# Side-chain swaps in a nanobody against ribosomal protein uS3

The nanobody covered a helical surface of small ribosomal subunit protein uS3, where phenylalanine, methionine and threonine side chains lay among acidic and basic residues. All structures and effects on binding described here were computed rather than measured.

Target sequence: MALEKKFVKEAIRDRDIEEFLAKSFARAGYSHSEIQRTPLSIRITVYAHKPGIIIGRGGKNIDTMIETLKDEFGFENPQLDVQEVRVPDLDPFIISKWIVSAIERGINYKRVAHLALERVMGAGAVGVALRIAGKIGGDMARIEKFSEGYLKYSGEPAETDVKTAYAQANVKLGTIGVQVRILTEPPKELELLKKIEKIKDEKVEKEIEEEVKEESEEKKEVEEVGNNKEKTDKGND

Starting nanobody: QLQLVESGGGLVQAGGSMRLSCAASRNILWYEMGWHRQAPGKQRELVAKIEGDSTDYADSVKGRFTISRDNTKNTVYLQMNSLKVEDTAVYYCAAKSFGRSDYYWGQGTQVTVSS

Residues were numbered sequentially along each chain, not by an antibody scheme. At the start, binder Trp30 in CDR1 lay against a patch that included target Phe25 and Met65, while binder Phe98 in CDR3 rested on target Glu19, Phe20 and Lys23. Both loops hydrogen-bonded to target Glu72, and CDR2 formed salt bridges with target Lys23 and Arg27. Each round was built on and compared with the best design so far, called the working design.

## Round 1: Phe98→Trp

The CDR3 swap Phe98→Trp was predicted to diminish binding sharply and was dropped. Phenylalanine had packed against target Glu19, Phe20 and Lys23, whereas the variant could not be placed reliably. The larger indole may have fitted poorly in this version of the binder.

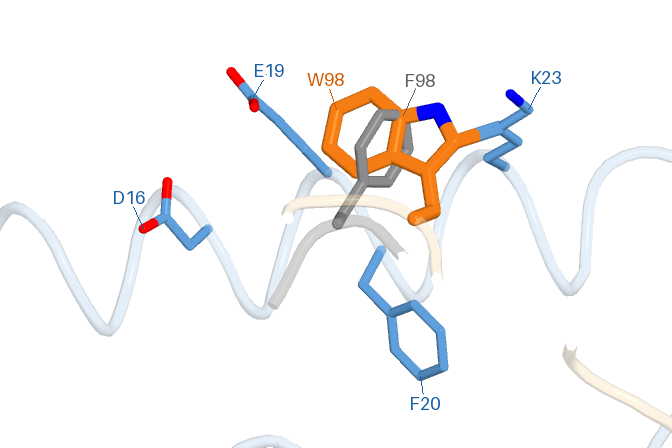
Phe98→Trp beside target Asp16, Glu19, Phe20 and Lys23, with the old side chain gray, the new one orange and target residues blue. The close-ups each come from a single predicted structure, whose polar contacts are dashed; a bond that most other predictions lack is treated as absent in the text.

## Round 2: Arg26→Gln and Trp30→Tyr

With Arg26→Gln and Trp30→Tyr in CDR1, predicted affinity was far lower, and neither was kept. Arg26 had formed salt bridges with target Asp71 and Glu72, and Trp30 had covered the hydrophobic patch while hydrogen-bonding to target Asn61 and Thr64. The new contacts were uncertain. The lost charge, a hydroxyl brought near nonpolar surface, or both could have been responsible.

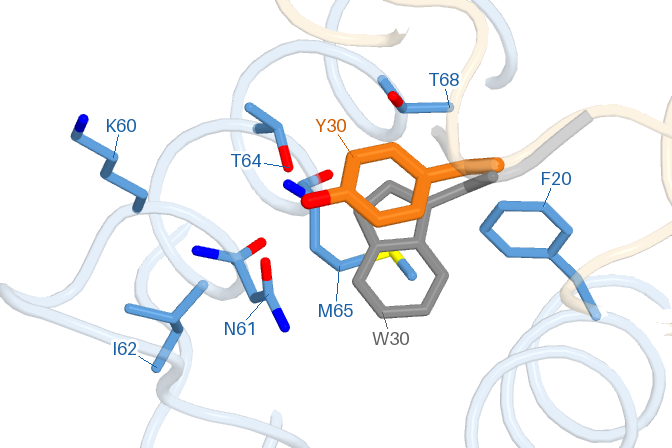
Trp30→Tyr, overlaid on the earlier design's pose, near target Phe20, Asn61, Thr64 and Met65.

## Round 3: Tyr104→Gln

Tyr104→Gln in CDR3 was expected to reduce affinity and was set aside. Tyrosine had both leaned on target Glu72 and hydrogen-bonded to it. No dependable complex emerged for glutamine, which can donate a hydrogen bond but lacks the ring's reach and flat surface.

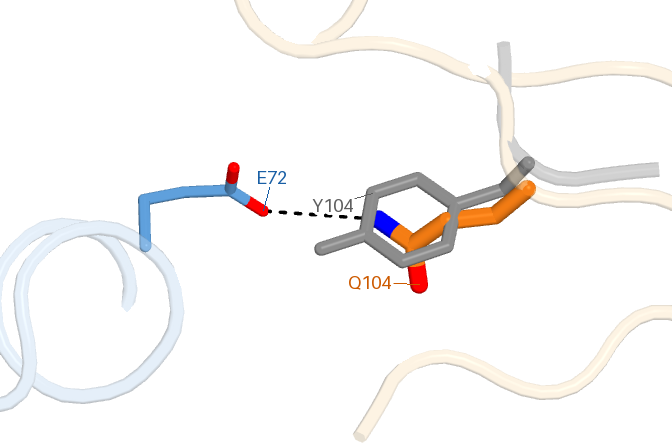
Tyr104→Gln beside target Glu72.

## Round 4: Ser54→Asp

Ser54→Asp in CDR2 left predicted affinity essentially unchanged, so serine stayed. Neither residue touched the target consistently, which probably explained why the added charge mattered little.

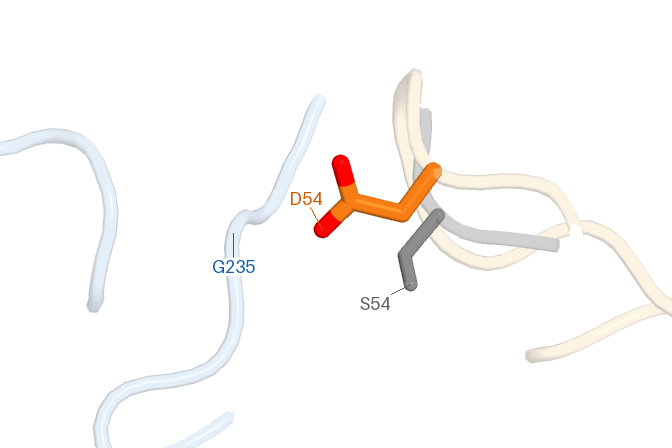
Ser54→Asp, drawn with target Gly235.

## Round 5: Asn27→Gln

The Asn27→Gln variant was expected to be a weaker binder and was not retained. In CDR1, asparagine had rested on target Thr64 and hydrogen-bonded to target Glu67 and Thr68. The variant's placement was unresolved, but an extra methylene may have pushed the amide out of register with those partners.

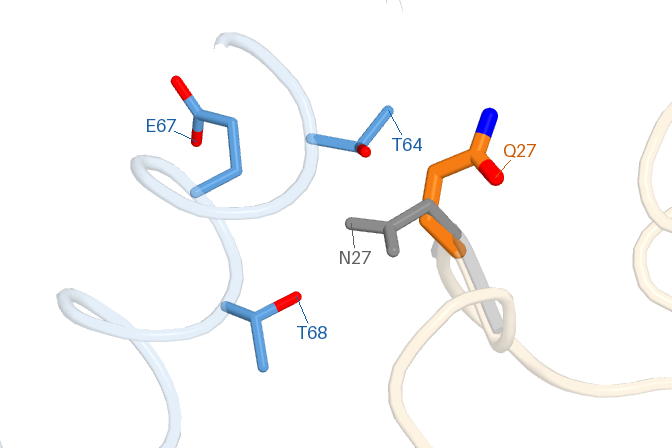
Asn27→Gln near target Thr64, Glu67 and Thr68.

## Round 6: Arg26→Tyr and Trp30→Tyr

Together, Arg26→Tyr and Trp30→Tyr were predicted to diminish binding greatly, and both were discarded. A neutral ring could not reproduce arginine's salt bridges with target Asp71 and Glu72, and a phenol again replaced the indole that had lain against target Phe25 and Met65. The resulting geometry was uncertain, and the loss could not be assigned to either swap alone.

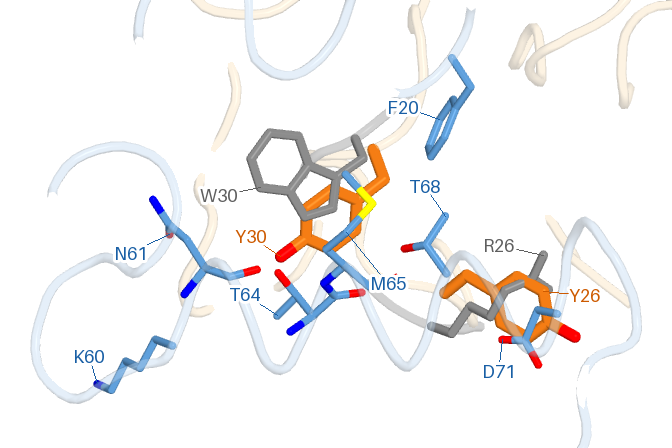
Arg26→Tyr and Trp30→Tyr, overlaid on the earlier design's pose, near target Phe20, Asn61, Met65 and Asp71.

## Round 7: Ser101→Arg

Ser101→Arg in CDR3 was expected to enhance affinity and entered the working design. Neither serine nor arginine held a steady target contact in this comparison, so the contacts did not explain the gain. Longer-range attraction to acidic target residues was one possibility.

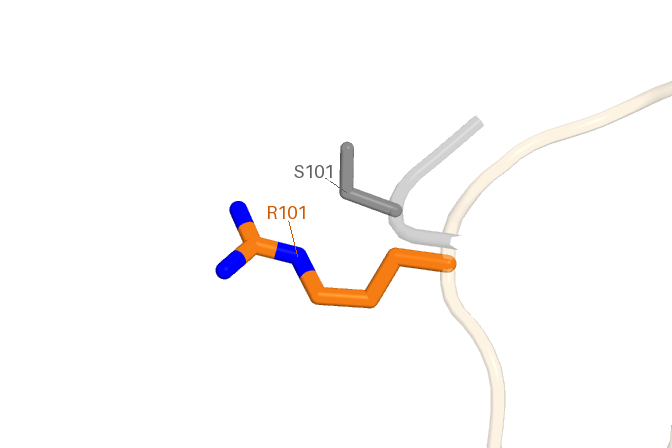
Ser101→Arg, with no target residue close enough to be drawn.

## Round 8: Phe98→Trp

On the Arg101 background, Phe98→Trp gave much lower predicted affinity and was rejected. Phenylalanine had lain against target Phe20, Lys23 and Ser24, while the variant had no well-defined binding position. Binder Arg101 was evidently not enough to make tryptophan acceptable.

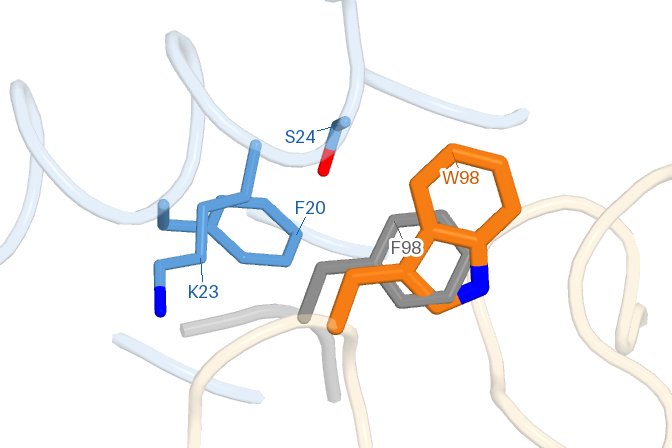
Phe98→Trp beside target Phe20, Lys23 and Ser24.

## Round 9: Arg26→Tyr and Leu29→Ala

The variant carrying Arg26→Tyr and Leu29→Ala was expected to be a much weaker binder, leaving the working design unchanged. These CDR1 swaps removed the charge paired with target Asp71 and Glu72 and shortened the side chain resting on target Asn61. New contacts could not be assigned with confidence, and either change might have contributed.

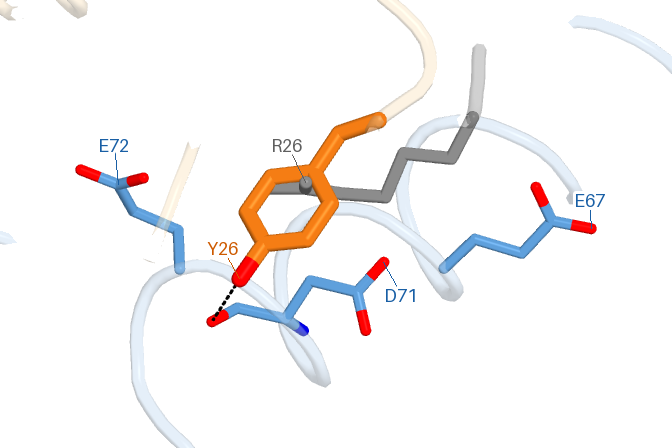
Arg26→Tyr near target Glu67, Asp71 and Glu72.

## Round 10: Trp30→Phe

Trp30→Phe was predicted to boost binding and was carried forward with Arg101. Phenylalanine kept the packing against target Phe20, Ser24, Phe25, Thr64 and Met65, but gave up tryptophan's hydrogen bonds and its contacts with target Asn61 and Thr68. Nearby, binder Leu29 gained contact with target Thr64, and binder Asn27 lost its hydrogen bond to target Glu67. A compact, nonpolar ring apparently suited this patch well enough to outweigh the lost polar interactions.

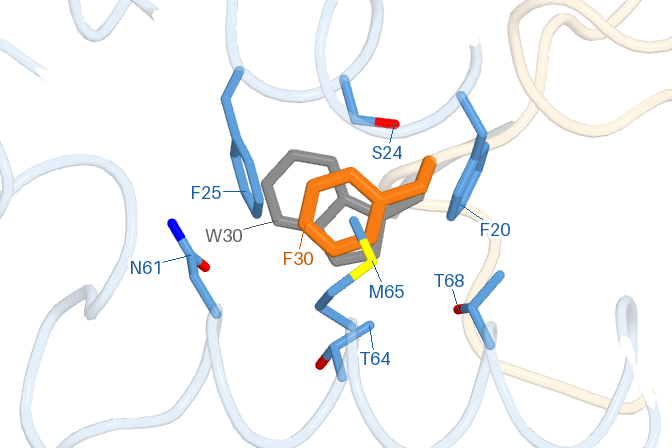
Trp30→Phe among target Phe20, Ser24, Phe25, Asn61, Thr64, Met65 and Thr68.

## Round 11: Tyr104→Ile

Predicted affinity was lower after Tyr104→Ile, so tyrosine remained. Isoleucine only grazed target Glu72 and could not replace tyrosine's hydrogen bond to it. Taken with the glutamine variant, this suggested that the position benefited from a donor held out on a rigid ring.

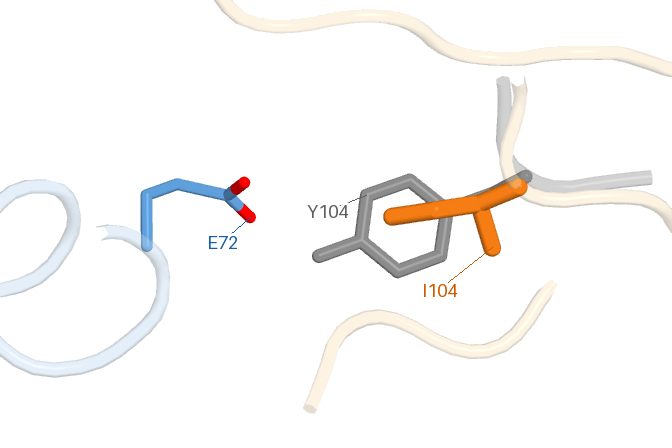
Tyr104→Ile beside target Glu72.

## Round 12: Tyr31→Val and Arg100→Asn

Pairing Tyr31→Val in CDR1 with Arg100→Asn in CDR3 was expected to reduce affinity markedly, and neither was adopted. Tyr31 had packed against target Thr68 and Glu72 and hydrogen-bonded to the latter, while Arg100 had lain on target Phe73. Neither shorter replacement maintained contact, probably for lack of reach. Among other shifts, binder Lys96 came near the like charge of target Lys23. The cost of each swap could not be separated.

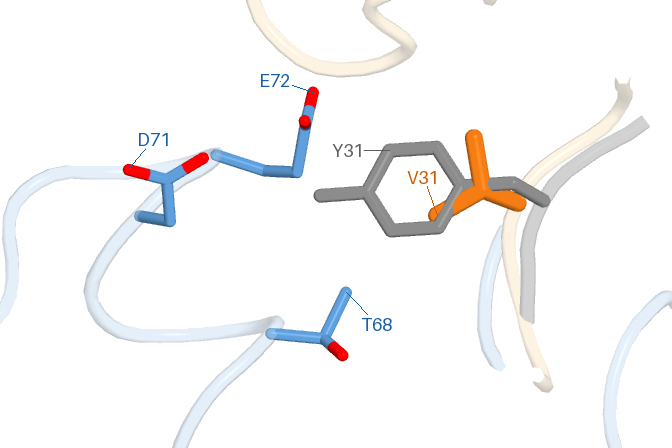
Tyr31→Val near target Thr68, Asp71 and Glu72.

## Round 13: Phe98→Trp

In the binder carrying Phe30 and Arg101, Phe98→Trp was predicted to diminish binding severely and was not kept. Tryptophan still met target Phe20 and Lys23 but lost phenylalanine's contact with target Ser24, while binder Arg100 gained contact with target Glu72. The larger ring found no new partner, which suggested a poor fit in this setting.

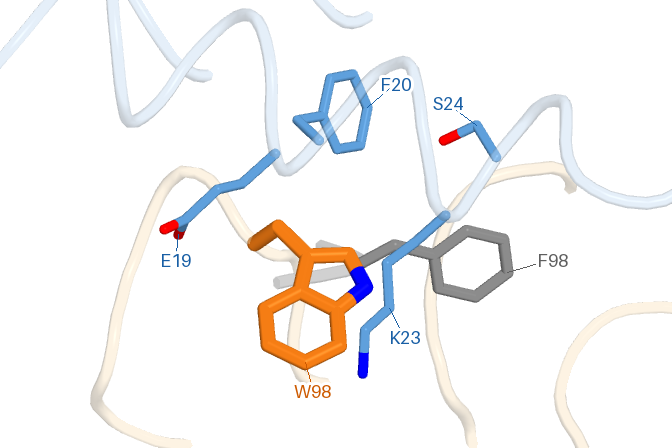
Phe98→Trp beside target Glu19, Phe20, Lys23 and Ser24.

## Round 14: Phe30→Met

Phe30→Met was expected to yield a far weaker binder, and phenylalanine was retained. Its ring had bridged target Phe20, Ser24 and Phe25 on one side and Thr64 and Met65 on the other. The variant could not be positioned reliably. Although also hydrophobic, flexible methionine may have been a poor substitute for a flat aromatic face.

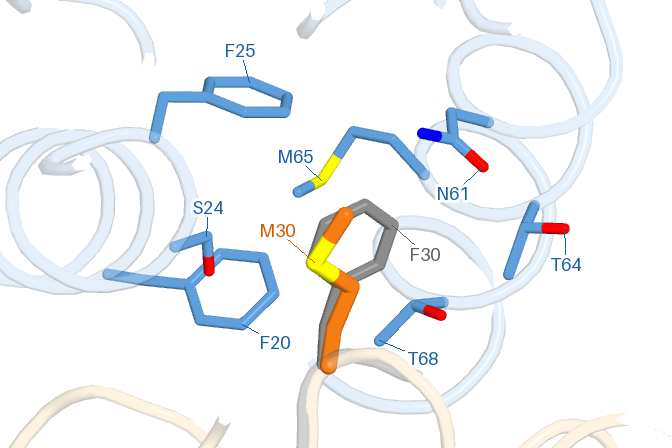
Phe30→Met, overlaid on the earlier design's pose, near target Phe20, Phe25, Thr64 and Met65.

## Round 15: Glu32→Pro and Phe98→Trp

Glu32→Pro and Phe98→Trp together were predicted to boost binding greatly, and both joined the working design. Position 32 in CDR1 had no lasting target contact before or after. Trp98 kept phenylalanine's packing against target Phe20 and Lys23, lost Ser24, reached Glu19 and Phe73, and made a backbone hydrogen bond to target Glu72, as did binder Gly99. Binder Asn27 gained a hydrogen bond to target Thr64, and binder Phe30 met target Asn61, although binder Arg26 and Ser97 lost some packing.

This variant differed from that of round 13 only by Pro32, so proline made the difference when tryptophan was present. It may have reshaped the loops or freed room for the indole to settle differently. Proline was not tried with Phe98, so tryptophan's own contribution remained unknown.

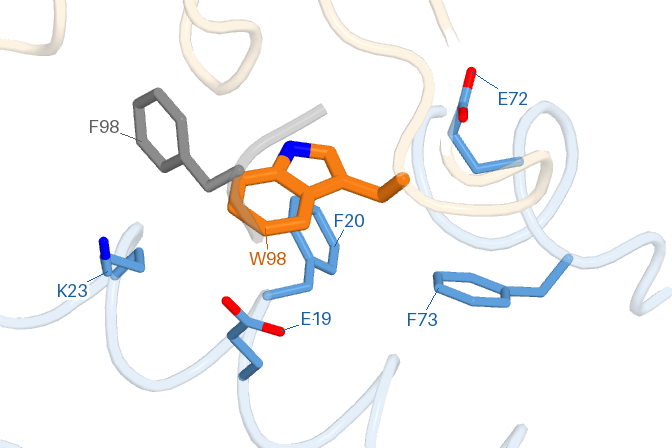
Phe98→Trp, with the old binder overlaid on the new pose, near target Glu19, Phe20, Lys23, Glu72 and Phe73.

## Round 16: Leu29→Tyr and Tyr104→Lys

With Leu29→Tyr and Tyr104→Lys, predicted affinity was much lower, and the pair was discarded. Leucine had packed against target Asn61 and Thr64, which the bulkier Tyr29 scarcely brushed. Lys104 replaced tyrosine's packing and hydrogen bond at target Glu72 with a salt bridge, and binder Glu51 gained another with target Lys23. These charge pairs apparently failed to offset the lost contacts, though neither swap was tested alone.

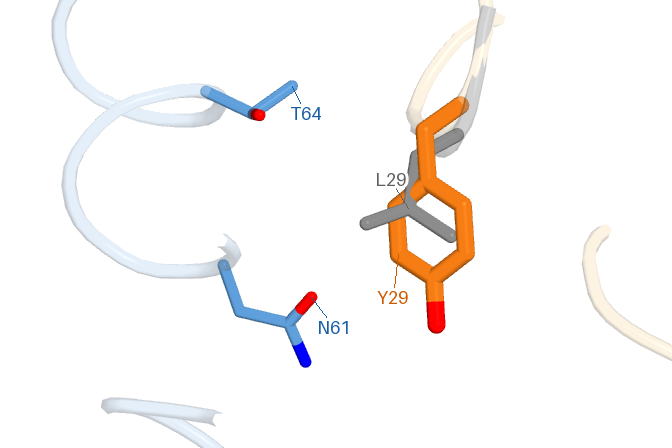
Leu29→Tyr beside target Asn61 and Thr64.

## The design with Trp30→Phe, Glu32→Pro, Phe98→Trp and Ser101→Arg

The best design overall came from round 15 and was expected to be a far stronger binder than the start. Its interface was modelled with confidence and included a salt bridge between binder Arg101 and target Asp16.

Final nanobody: QLQLVESGGGLVQAGGSMRLSCAASRNILFYPMGWHRQAPGKQRELVAKIEGDSTDYADSVKGRFTISRDNTKNTVYLQMNSLKVEDTAVYYCAAKSWGRRDYYWGQGTQVTVSS

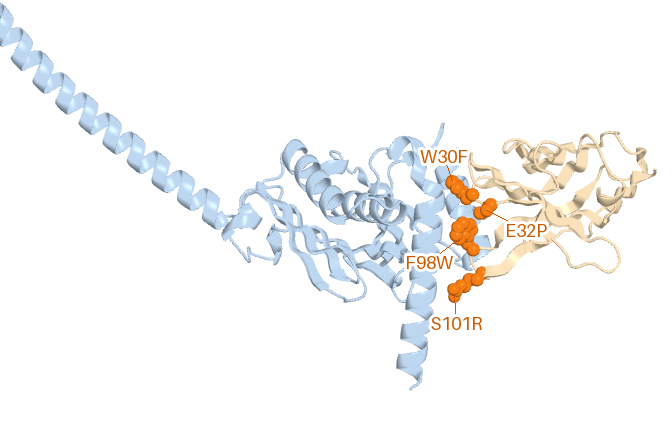
The whole final complex, with the target pale blue, the binder pale orange and side chains that differ from the start as orange spheres.

The predictions favored aromatic anchors at binder positions 30 and 98. At 30, against target Phe20, Phe25 and Met65, phenylalanine was preferred to tryptophan and strongly preferred to methionine. At 98, beside target Phe20 and Lys23, phenylalanine was favored with binder Glu32, but tryptophan with Pro32 was the best pairing tried.

Around these anchors, the favored designs offered target Glu72 hydrogen bonds from binder Tyr31, Ser97 and Tyr104. They kept the binder's short amide at 27 and leucine at 29, and placed arginines at 26 and 101 near acidic target residues. Support for Arg26, Leu29, Tyr31 and Arg100 came only from contacts and paired swaps, as did the case against tyrosine at 30. The predictions argued against lengthening Asn27, giving up the ring at 30 or 104, and introducing Trp98 without Pro32.